# Nanobody variants against ribosomal protein bL12c

The target is large ribosomal subunit protein bL12c from Pentapetalae.

Target sequence: MGLNRYGPAVSGLGSGSSSSGPGAASADTKAAEEKTIFDVKLDKFDAAAKIKVIKEIRSFTDLGLKEAKELVEKAPAVVKKGVTKDEANSIIEKLKAIGATAVLE

Starting nanobody, numbered sequentially along its chain: EVQLVESGGGLVQPGRSLTLSCAASGFTYPIAAMGWYRQAPGKQRELVAAILEDIRAFADSVKGRFTISRDNAKNSIYLQMNSLRPEDTALYYCAAWDDYHGQQIYWGQGTQVTVSS

The two are predicted to dock like this:
């Protein structure tokens, strides 16, 4: 069951094994450890905030106004590719602060 | 010194119209986007309308009733408010967003709009 047995649990949990043999723990670790490059996808935004979102996207891309407008109007759409998790999270928080929802991919 | 000066507020009856004006001065560079916020007593300031070149955005609560226009030669924007409701009563602030200093927001001092019988 959990780390401590609470009822009729079969087998211990997680990486209690010192080898990487337990598939679940290794799989979870492998999936988490391998993603170092992320994309930021703009999901949706408040209608009033459209212009603020356009301006924010231009602050972290090289897009011109027309390109940024078209990108925002295509939401849901990837607005930044190939960034670190920390950078992606920073972008997501900036977008959230102005009335948009964005996700890490 | 950067200044945004609002005008055109007042007391109007429900169903009537009012035009707000905002003139920007003191900028040494072009301002790309301008708009209007409003704040009713006890509520947070909310973005009502904005304009960036020919792109316009409106809060859902005012769509179809409010329009926004801009005169770039005068660095001015105008908010035409039609079919006013008591719920539109608020202090209306002009805002400008600066492209040259990150997303710095400049604020006017506000103009009061009161919609009441």
């Amino acid at each position: 069951m959990g780390l401590n047995r609470y009822g009729p649990a079969v087998s211990g949990l997680g990486s209690g094994s010192s080898s990487s043999g337990p598939g679940a723990a290794s799989a979870d670790t492998k999936a988490a450890e391998e993603k170092t490059i992320f994309d930021v996808k703009l999901d949706k935004f408040d209608a009033a905030a459209k212009i603020k979102v356009i301006k924010e996207i231009r602050s972290f891309t090289d897009l011109g106004l027309k390109e940024a407008k078209e990108l925002v109007e295509k939401a849901p759409a990837v607005v930044k590719k190939g960034v670190t998790k920390d950078e992606a999270n920073s972008i997501i928080e900036k977008l959230k602060a102005i009335g948009a929802t964005a996700v890490l991919e | 010194e950067v200044q945004l000066v609002e005008s055109g507020g007042g007391l109007v009856q429900p169903g009537r119209s009012l035009t707000l004006s905002c003139a920007a001065s003191g900028f040494t560079y072009p301002i790309a986007a301008m708009g209007w916020y409003r704040q009713a007593p006890g509520k947070q300031r909310e973005l009502v309308a904005a304009i960036l070149e020919d792109i316009r955005a409106f809060a859902d609560s005012v769509k179809g009733r409010f329009t926004i226009s801009r005169d770039n030669a005068k660095n001015s924007i105008y908010l035409q408010m039609n079919s006013l409701r008591p719920e539109d009563t608020a202090l209306y602030y002009c805002a400008a967003w600066d492209d040259y200093h990150g997303q710095q927001i400049y604020w006017g001092q506000g103009t009061q709009v009161t919609v009441s019988s």

Nothing here is measured: all structures and effects on binding are a model's predictions.

## Leu52Trp

The binder's Leu52, in CDR2, rests against target Ile51, Lys55 and Leu65. What happens when it becomes tryptophan?

Predicted binding is reduced, and the starting design stays. The model cannot place this variant reliably, so its contacts are unknown. A rigid aromatic side chain may fit this surface less well than leucine.

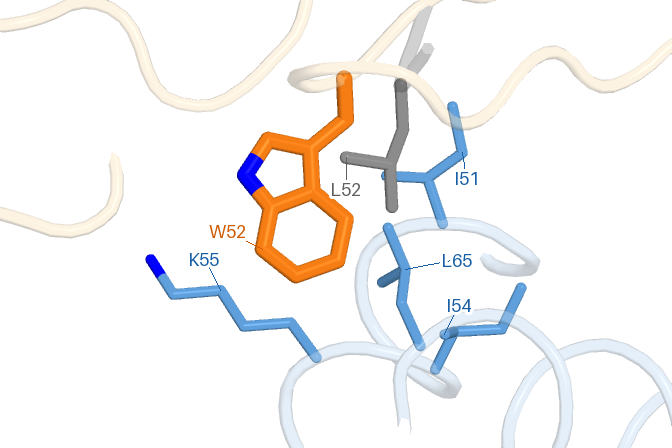
Leu52Trp beside target Ile51, Ile54, Lys55 and Leu65, with the old side chain gray, the new one orange and target residues blue. Each close-up shows one of several predicted models, with close polar atoms joined by dashes; the text goes by what most predictions agree on, which may be fewer bonds.

## Glu53Ile

Next along CDR2, Glu53 lies against target Leu65. How does isoleucine fare there?

It comes out behind the starting design in the prediction and is dropped. No dependable pose is available to explain why. The position may prefer a polar side chain that can face water, despite its hydrophobic neighbor.

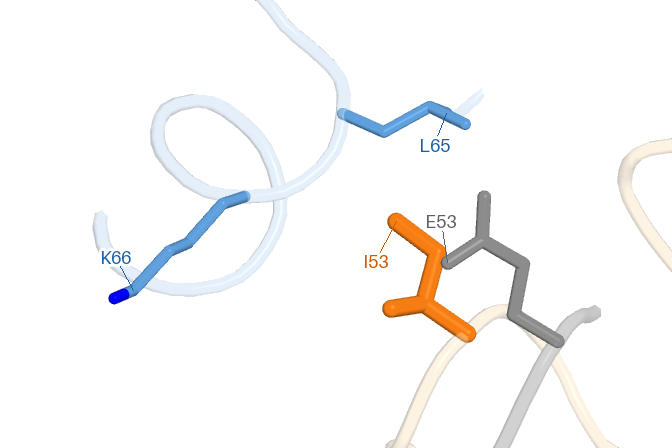
Glu53Ile with target Leu65 and Lys66.

## Ile105Glu

Ile105, in CDR3, has no consistent contact with the target. Does a glutamate here make a difference?

Predicted binding is improved, and Ile105Glu is carried forward. Glu105 forms a salt bridge with target Lys52. The likely benefit is that a previously idle position now offers a negative charge to a positive partner.

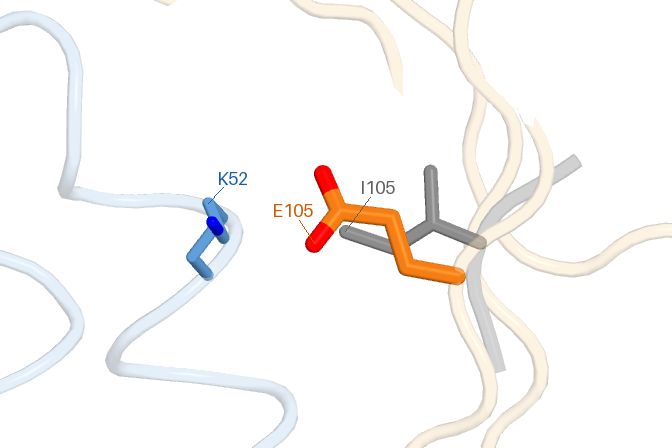
Ile105Glu with target Lys52.

## Phe58Tyr + Gln103Tyr

Phe58 in CDR2 grazes target Ala47 and Ala48. Gln103 in CDR3 hydrogen-bonds to the backbone of target Lys55 and leans on Glu56 beside it. What if both become tyrosine?

The variant falls far behind the best design so far in the prediction, and neither mutation is kept. Its placement is uncertain. Losing the glutamine's hydrogen bond could matter, but this pair cannot separate the two effects.

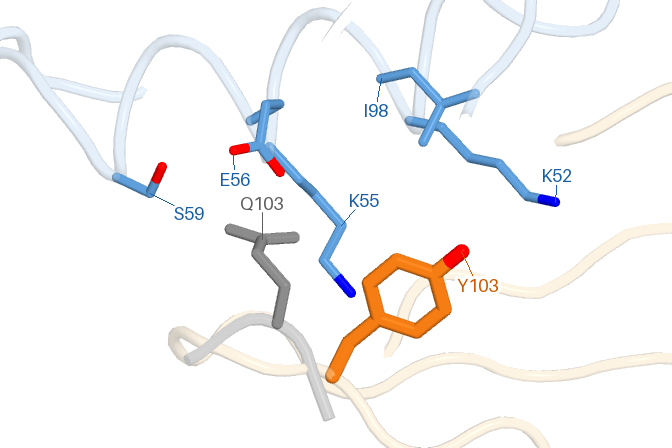
Gln103Tyr with target Lys52, Lys55, Glu56, Ser59 and Ile98.

## Leu52Met

In the best design so far, binder Leu52 touches target Ile51 and Leu65. What does methionine do in its place?

Predicted binding is essentially unchanged, so leucine stays. Met52 keeps those contacts and also reaches target Ile54 and Lys55. Its flexible, nonpolar chain probably adapts to the patch, though touching more residues brings no clear gain.

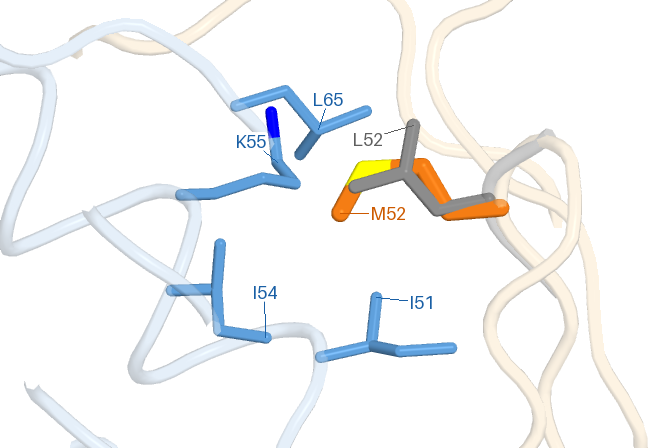
Leu52Met with target Ile51, Ile54, Lys55 and Leu65.

## Trp97Asp

Trp97 in CDR3 lies against target Lys52 and Lys55. What follows from trading its large ring for a small acid?

This variant comes out ahead in the prediction and becomes the best design so far. Asp97 makes a salt bridge with target Lys55, and binder Leu52 regains contact with that lysine. Meanwhile, binder Asp99 loses its own bridge to it, and binder Ala50 parts from target Ile51. An acid at position 97 seems to suit the nearby lysines well enough to outweigh those losses.

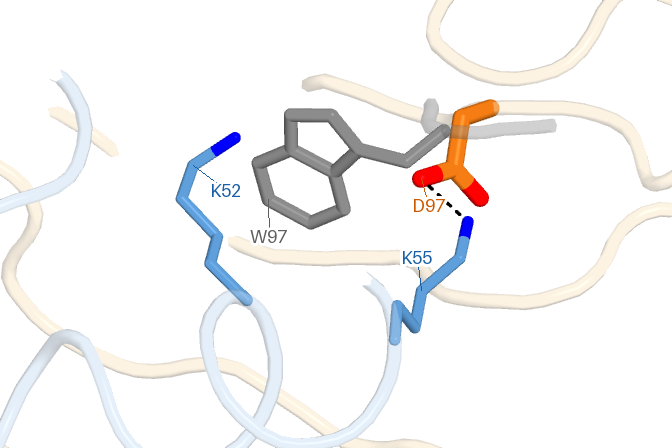
Trp97Asp with target Lys52 and Lys55.

## Phe58Met + Ala59Val

In CDR2, Phe58 now shares a backbone-to-backbone hydrogen bond with target Ala48, which binder Ala59 only brushes. How do methionine and valine compare?

Predicted binding is greatly reduced, and both are discarded. Met58 retains only a glancing contact with Ala48, and Val59 has no lasting partner. Binder Leu47 and Leu52 also lose touch with target Lys52 and Lys55, respectively. Either mutation, or both, may disturb how this stretch of backbone meets the target.

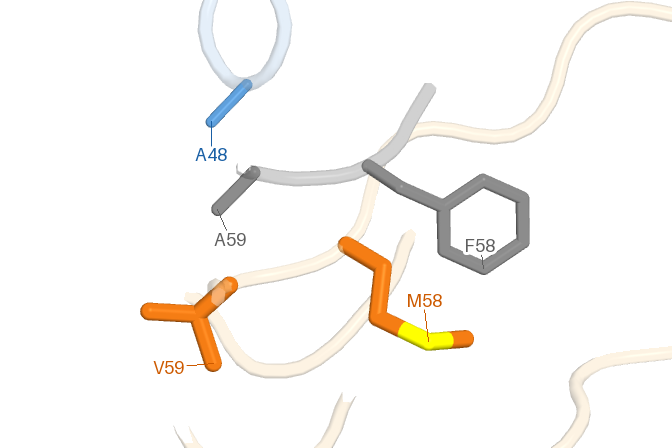
Phe58Met + Ala59Val with target Ala48.

## Phe58Lys + Asp97Thr

Binder Phe58 has its backbone bond to target Ala48, and binder Asp97 its salt bridge to target Lys55. What is the effect of lysine and threonine at these sites?

The prediction puts this variant far behind, so it is set aside. No trustworthy pose emerges. Removing an acid and adding a positive charge could each be costly near a lysine-rich surface, but their shares are unknown.

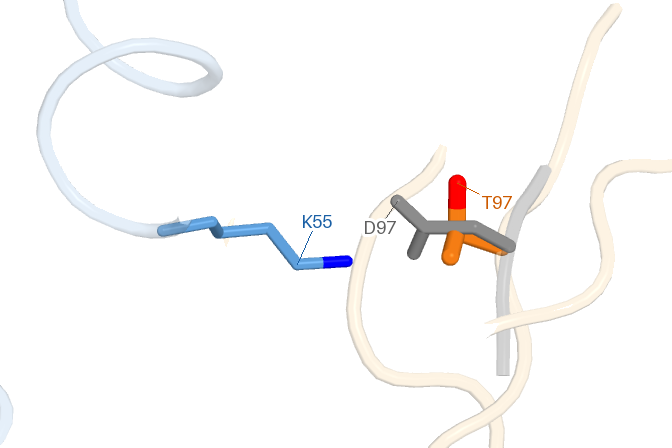
Asp97Thr with target Lys55, the variant overlaid on the earlier design's pose.

## Ala32Asp + Asp97Glu

Ala32 in CDR1 makes only faint contact with target Lys55, the salt-bridge partner of binder Asp97. What if position 32 becomes acidic and the acid at 97 grows by one carbon?

Predicted binding is improved, and both mutations join the best design so far. Asp32 forms a salt bridge with target Lys55, while Glu97 bridges to target Lys52 as well as Lys55. Added charge and longer reach plausibly help, although this comparison credits only the pair.

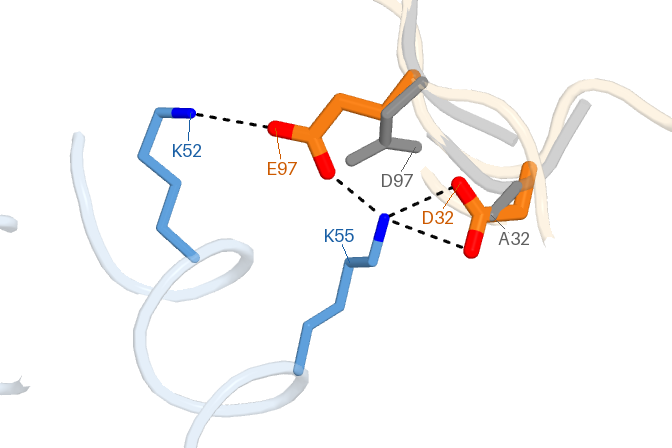
Ala32Asp + Asp97Glu with target Lys52 and Lys55.

## Gly102Pro

Gly102 in CDR3 just skims target Lys55. How does the design respond to a rigid proline?

It comes out about level in the prediction, and glycine is retained. Pro102 has no persistent target contact, suggesting that the light touch at this position contributes little.

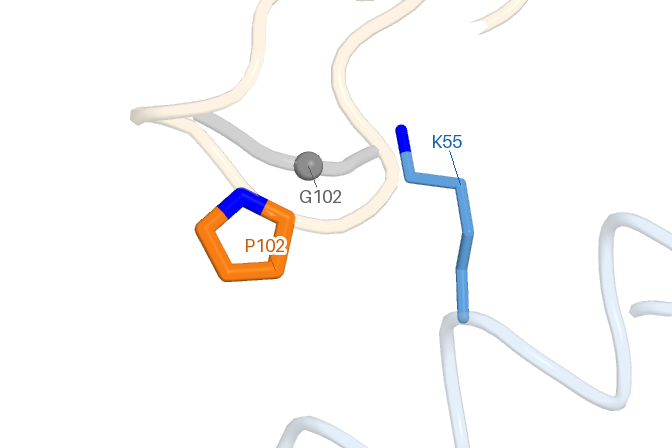
Gly102Pro with target Lys55.

## Leu52Phe

Binder Leu52 sits against target Ile51, Lys55 and Leu65. Where does phenylalanine leave the design?

It lands far behind in the prediction, so leucine remains. Phe52 touches the same residues, and the contacts alone do not explain the drop. Taken with tryptophan and methionine, the result suggests that this patch accommodates a pliable chain better than a flat ring.

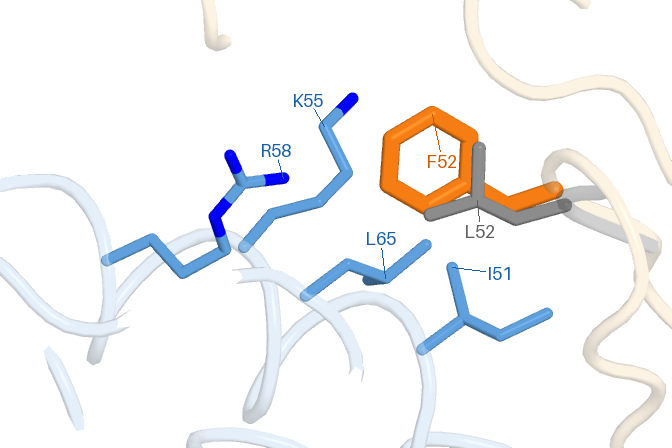
Leu52Phe with target Ile51, Lys55, Arg58 and Leu65.

## Glu53Asn

Binder Glu53 still rests on target Leu65. What happens with asparagine, which is polar but uncharged?

Predicted binding is about the same, and Glu53 stays. Asn53 keeps the Leu65 contact. Elsewhere, binder Ala57 meets target Ala48, and binder Gln103 hydrogen-bonds to the backbone of target Lys52. Given the isoleucine result, polarity appears to matter more than charge at position 53.

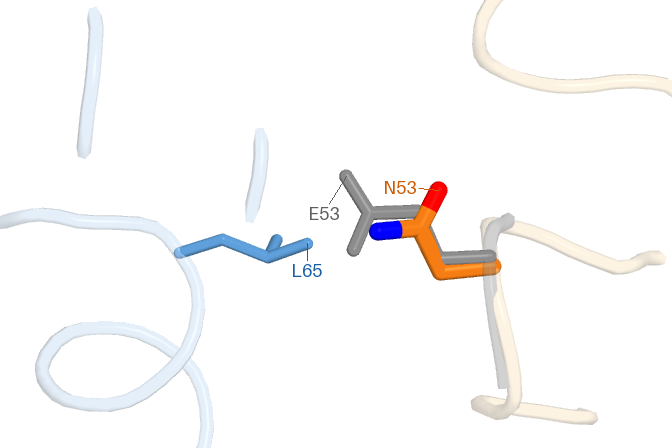
Glu53Asn with target Leu65.

## Phe58Tyr

Binder Phe58 bonds to target Ala48 through the backbone. What does tyrosine do when introduced alone?

The variant draws level in the prediction and is not adopted. Tyr58 preserves the hydrogen bond, probably because a similar ring leaves the main chain in place. This points toward Gln103Tyr as the cost in the earlier double tyrosine variant, although the surrounding design has since changed.

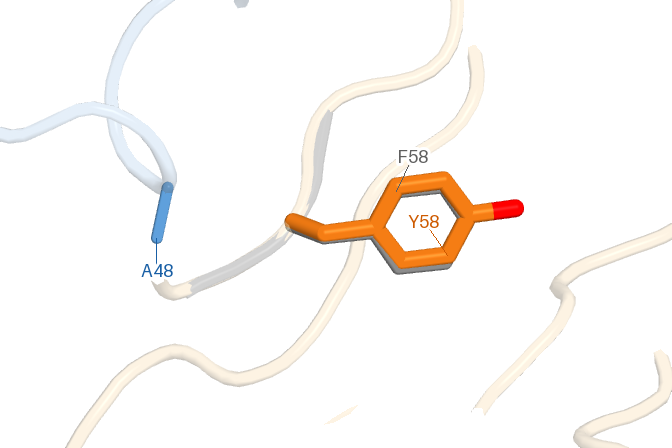
Phe58Tyr with target Ala48, the old binder overlaid on the new pose.

## Gly102Gln

Binder Gly102 has only a marginal contact with target Lys55. Does a long polar side chain change anything?

Predicted binding is effectively unchanged, and glycine stays. Gln102 likewise only grazes that lysine. With both proline and glutamine tolerated, this position seems peripheral to the interface.

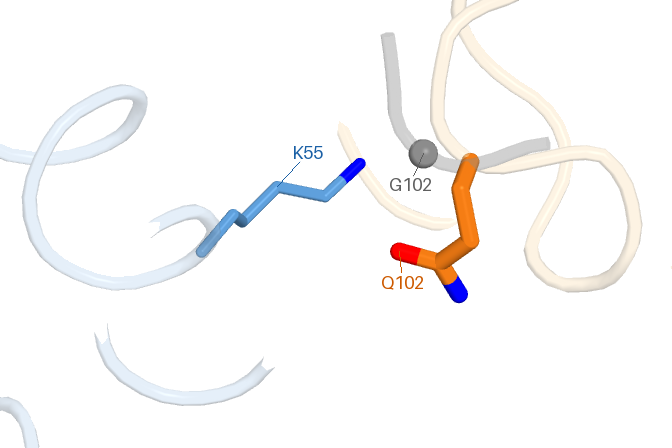
Gly102Gln with target Lys55.

## Asp32Val

Asp32 in CDR1 pairs its charge with target Lys55. How does valine compare?

Predicted binding is sharply reduced, so the aspartate is kept. Val32 cannot form a salt bridge and scarcely reaches the lysine. Because this mutation comes alone, it supports the inference that the acid at position 32 matters in its own right.

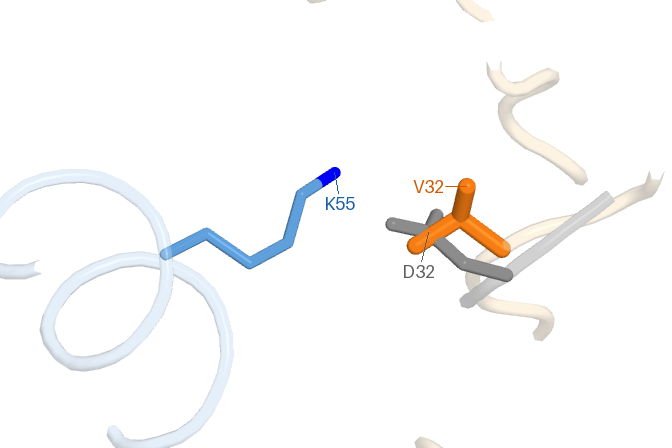
Asp32Val with target Lys55.

## Glu97Tyr

Glu97 in CDR3 forms salt bridges with target Lys52 and Lys55. What comes of placing tyrosine there?

The variant trails far behind in the prediction, and Glu97 remains. Tyr97 merely lies against Lys55. Binder Ala33, Ala50 and Ala57 gain contacts with target Lys55, Ile51 and Ala48, respectively, but these apparently cannot replace the charge pairing. As with tryptophan, an aromatic residue here ranks below an acid.

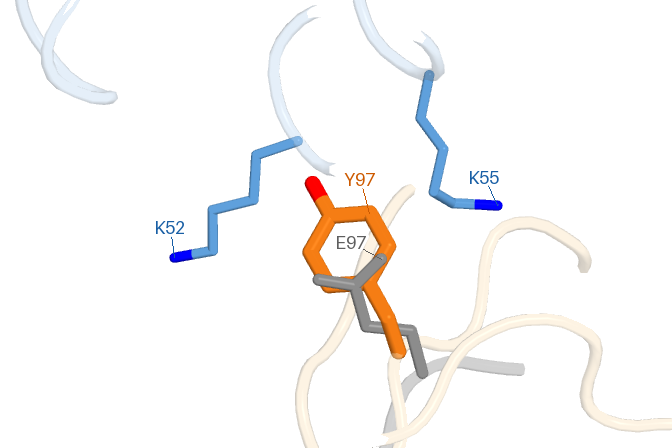
Glu97Tyr with target Lys52 and Lys55.

## Ala57Ile

Ala57 in CDR2 nestles against target Ile51. What does a larger hydrophobic side chain do?

Predicted binding is greatly reduced, and alanine is retained. The binder shifts, bringing Ile57 against target Lys50, Ile54 and Lys69, while binder Leu52 and Ile55 lose target Ile51. In the framework, Tyr37 now touches target Ala48, and Leu47 leaves that residue for target Lys50 and a backbone hydrogen bond with target Ala47. Isoleucine is probably too bulky for the original fit and pushes CDR2 off Ile51.

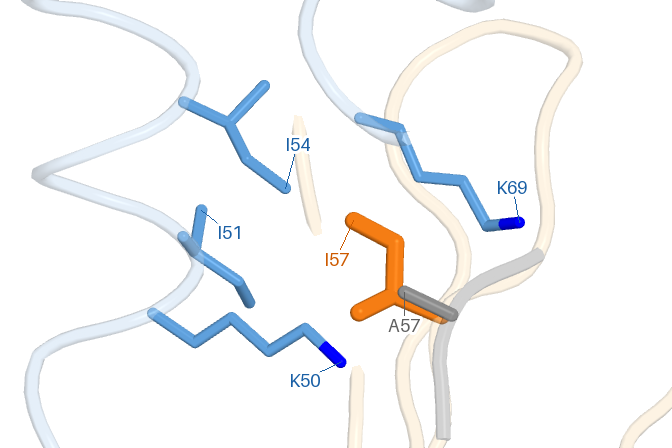
Ala57Ile with target Lys50, Ile51, Ile54 and Lys69, the old binder overlaid on the new pose.

## Leu52Ile + Gln103Tyr

Binder Leu52 contacts target Ile51, Lys55 and Leu65, while binder Gln103 now only brushes target Glu56. How do isoleucine and tyrosine fare together?

They come out far behind in the prediction, and neither is kept. The model settles on no reliable arrangement. Both variants containing Gln103Tyr fare poorly, which casts suspicion on it, but isoleucine's branching near the backbone could also contribute.

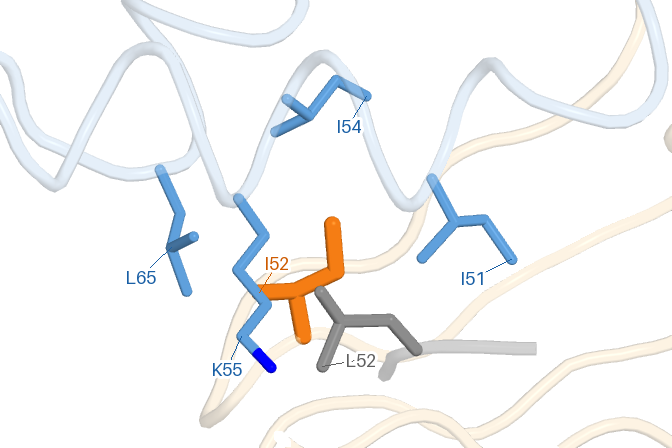
Leu52Ile with target Ile51, Ile54, Lys55 and Leu65.

## The resulting design and the target's preferences

The best design overall is Ala32Asp + Trp97Glu + Ile105Glu. It comes out far ahead of the start in the prediction, with moderate confidence in the modelled interface.

Final sequence: EVQLVESGGGLVQPGRSLTLSCAASGFTYPIDAMGWYRQAPGKQRELVAAILEDIRAFADSVKGRFTISRDNAKNSIYLQMNSLRPEDTALYYCAAEDDYHGQQEYWGQGTQVTVSS

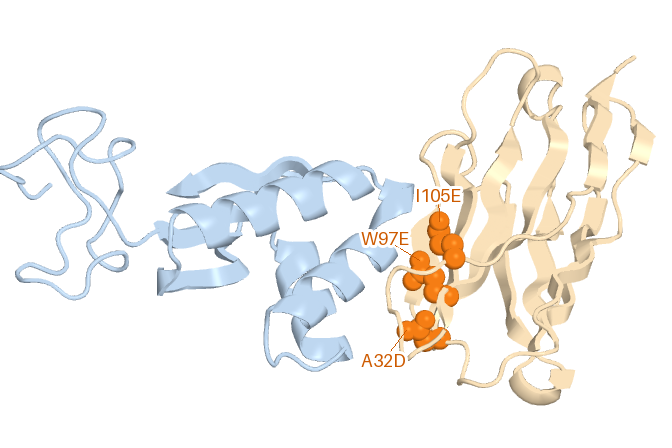
The final complex, with the target pale blue, the binder pale orange and side chains that differ from the start as orange spheres.

The predictions favor acids around the helical target residues Lys52 and Lys55. On the binder, Asp32 pairs with Lys55, Glu105 with Lys52, and Glu97 with both. Framework Tyr37 adds a hydrogen bond to target Lys52, and framework Leu47 lies against target Ala48 and Lys52, though neither is varied here.

They also favor a close, nonaromatic fit to the hydrophobic patch formed by target Ile51, Ile54 and Leu65. The binder supplies this with leucine or methionine at 52, the unvaried Ile55 and a small alanine at 57. A polar residue suits binder position 53, and phenylalanine or tyrosine at 58 preserves the backbone bond to target Ala48. Binder position 102 tolerates quite different residues.

The predictions argue against aromatic rings at binder positions 52 and 97, hydrophobic replacements at 32 and 53, and extra bulk at 57. Tyrosine at 103 and nonaromatic residues at 58 also look unfavorable, though that evidence comes only from paired mutations.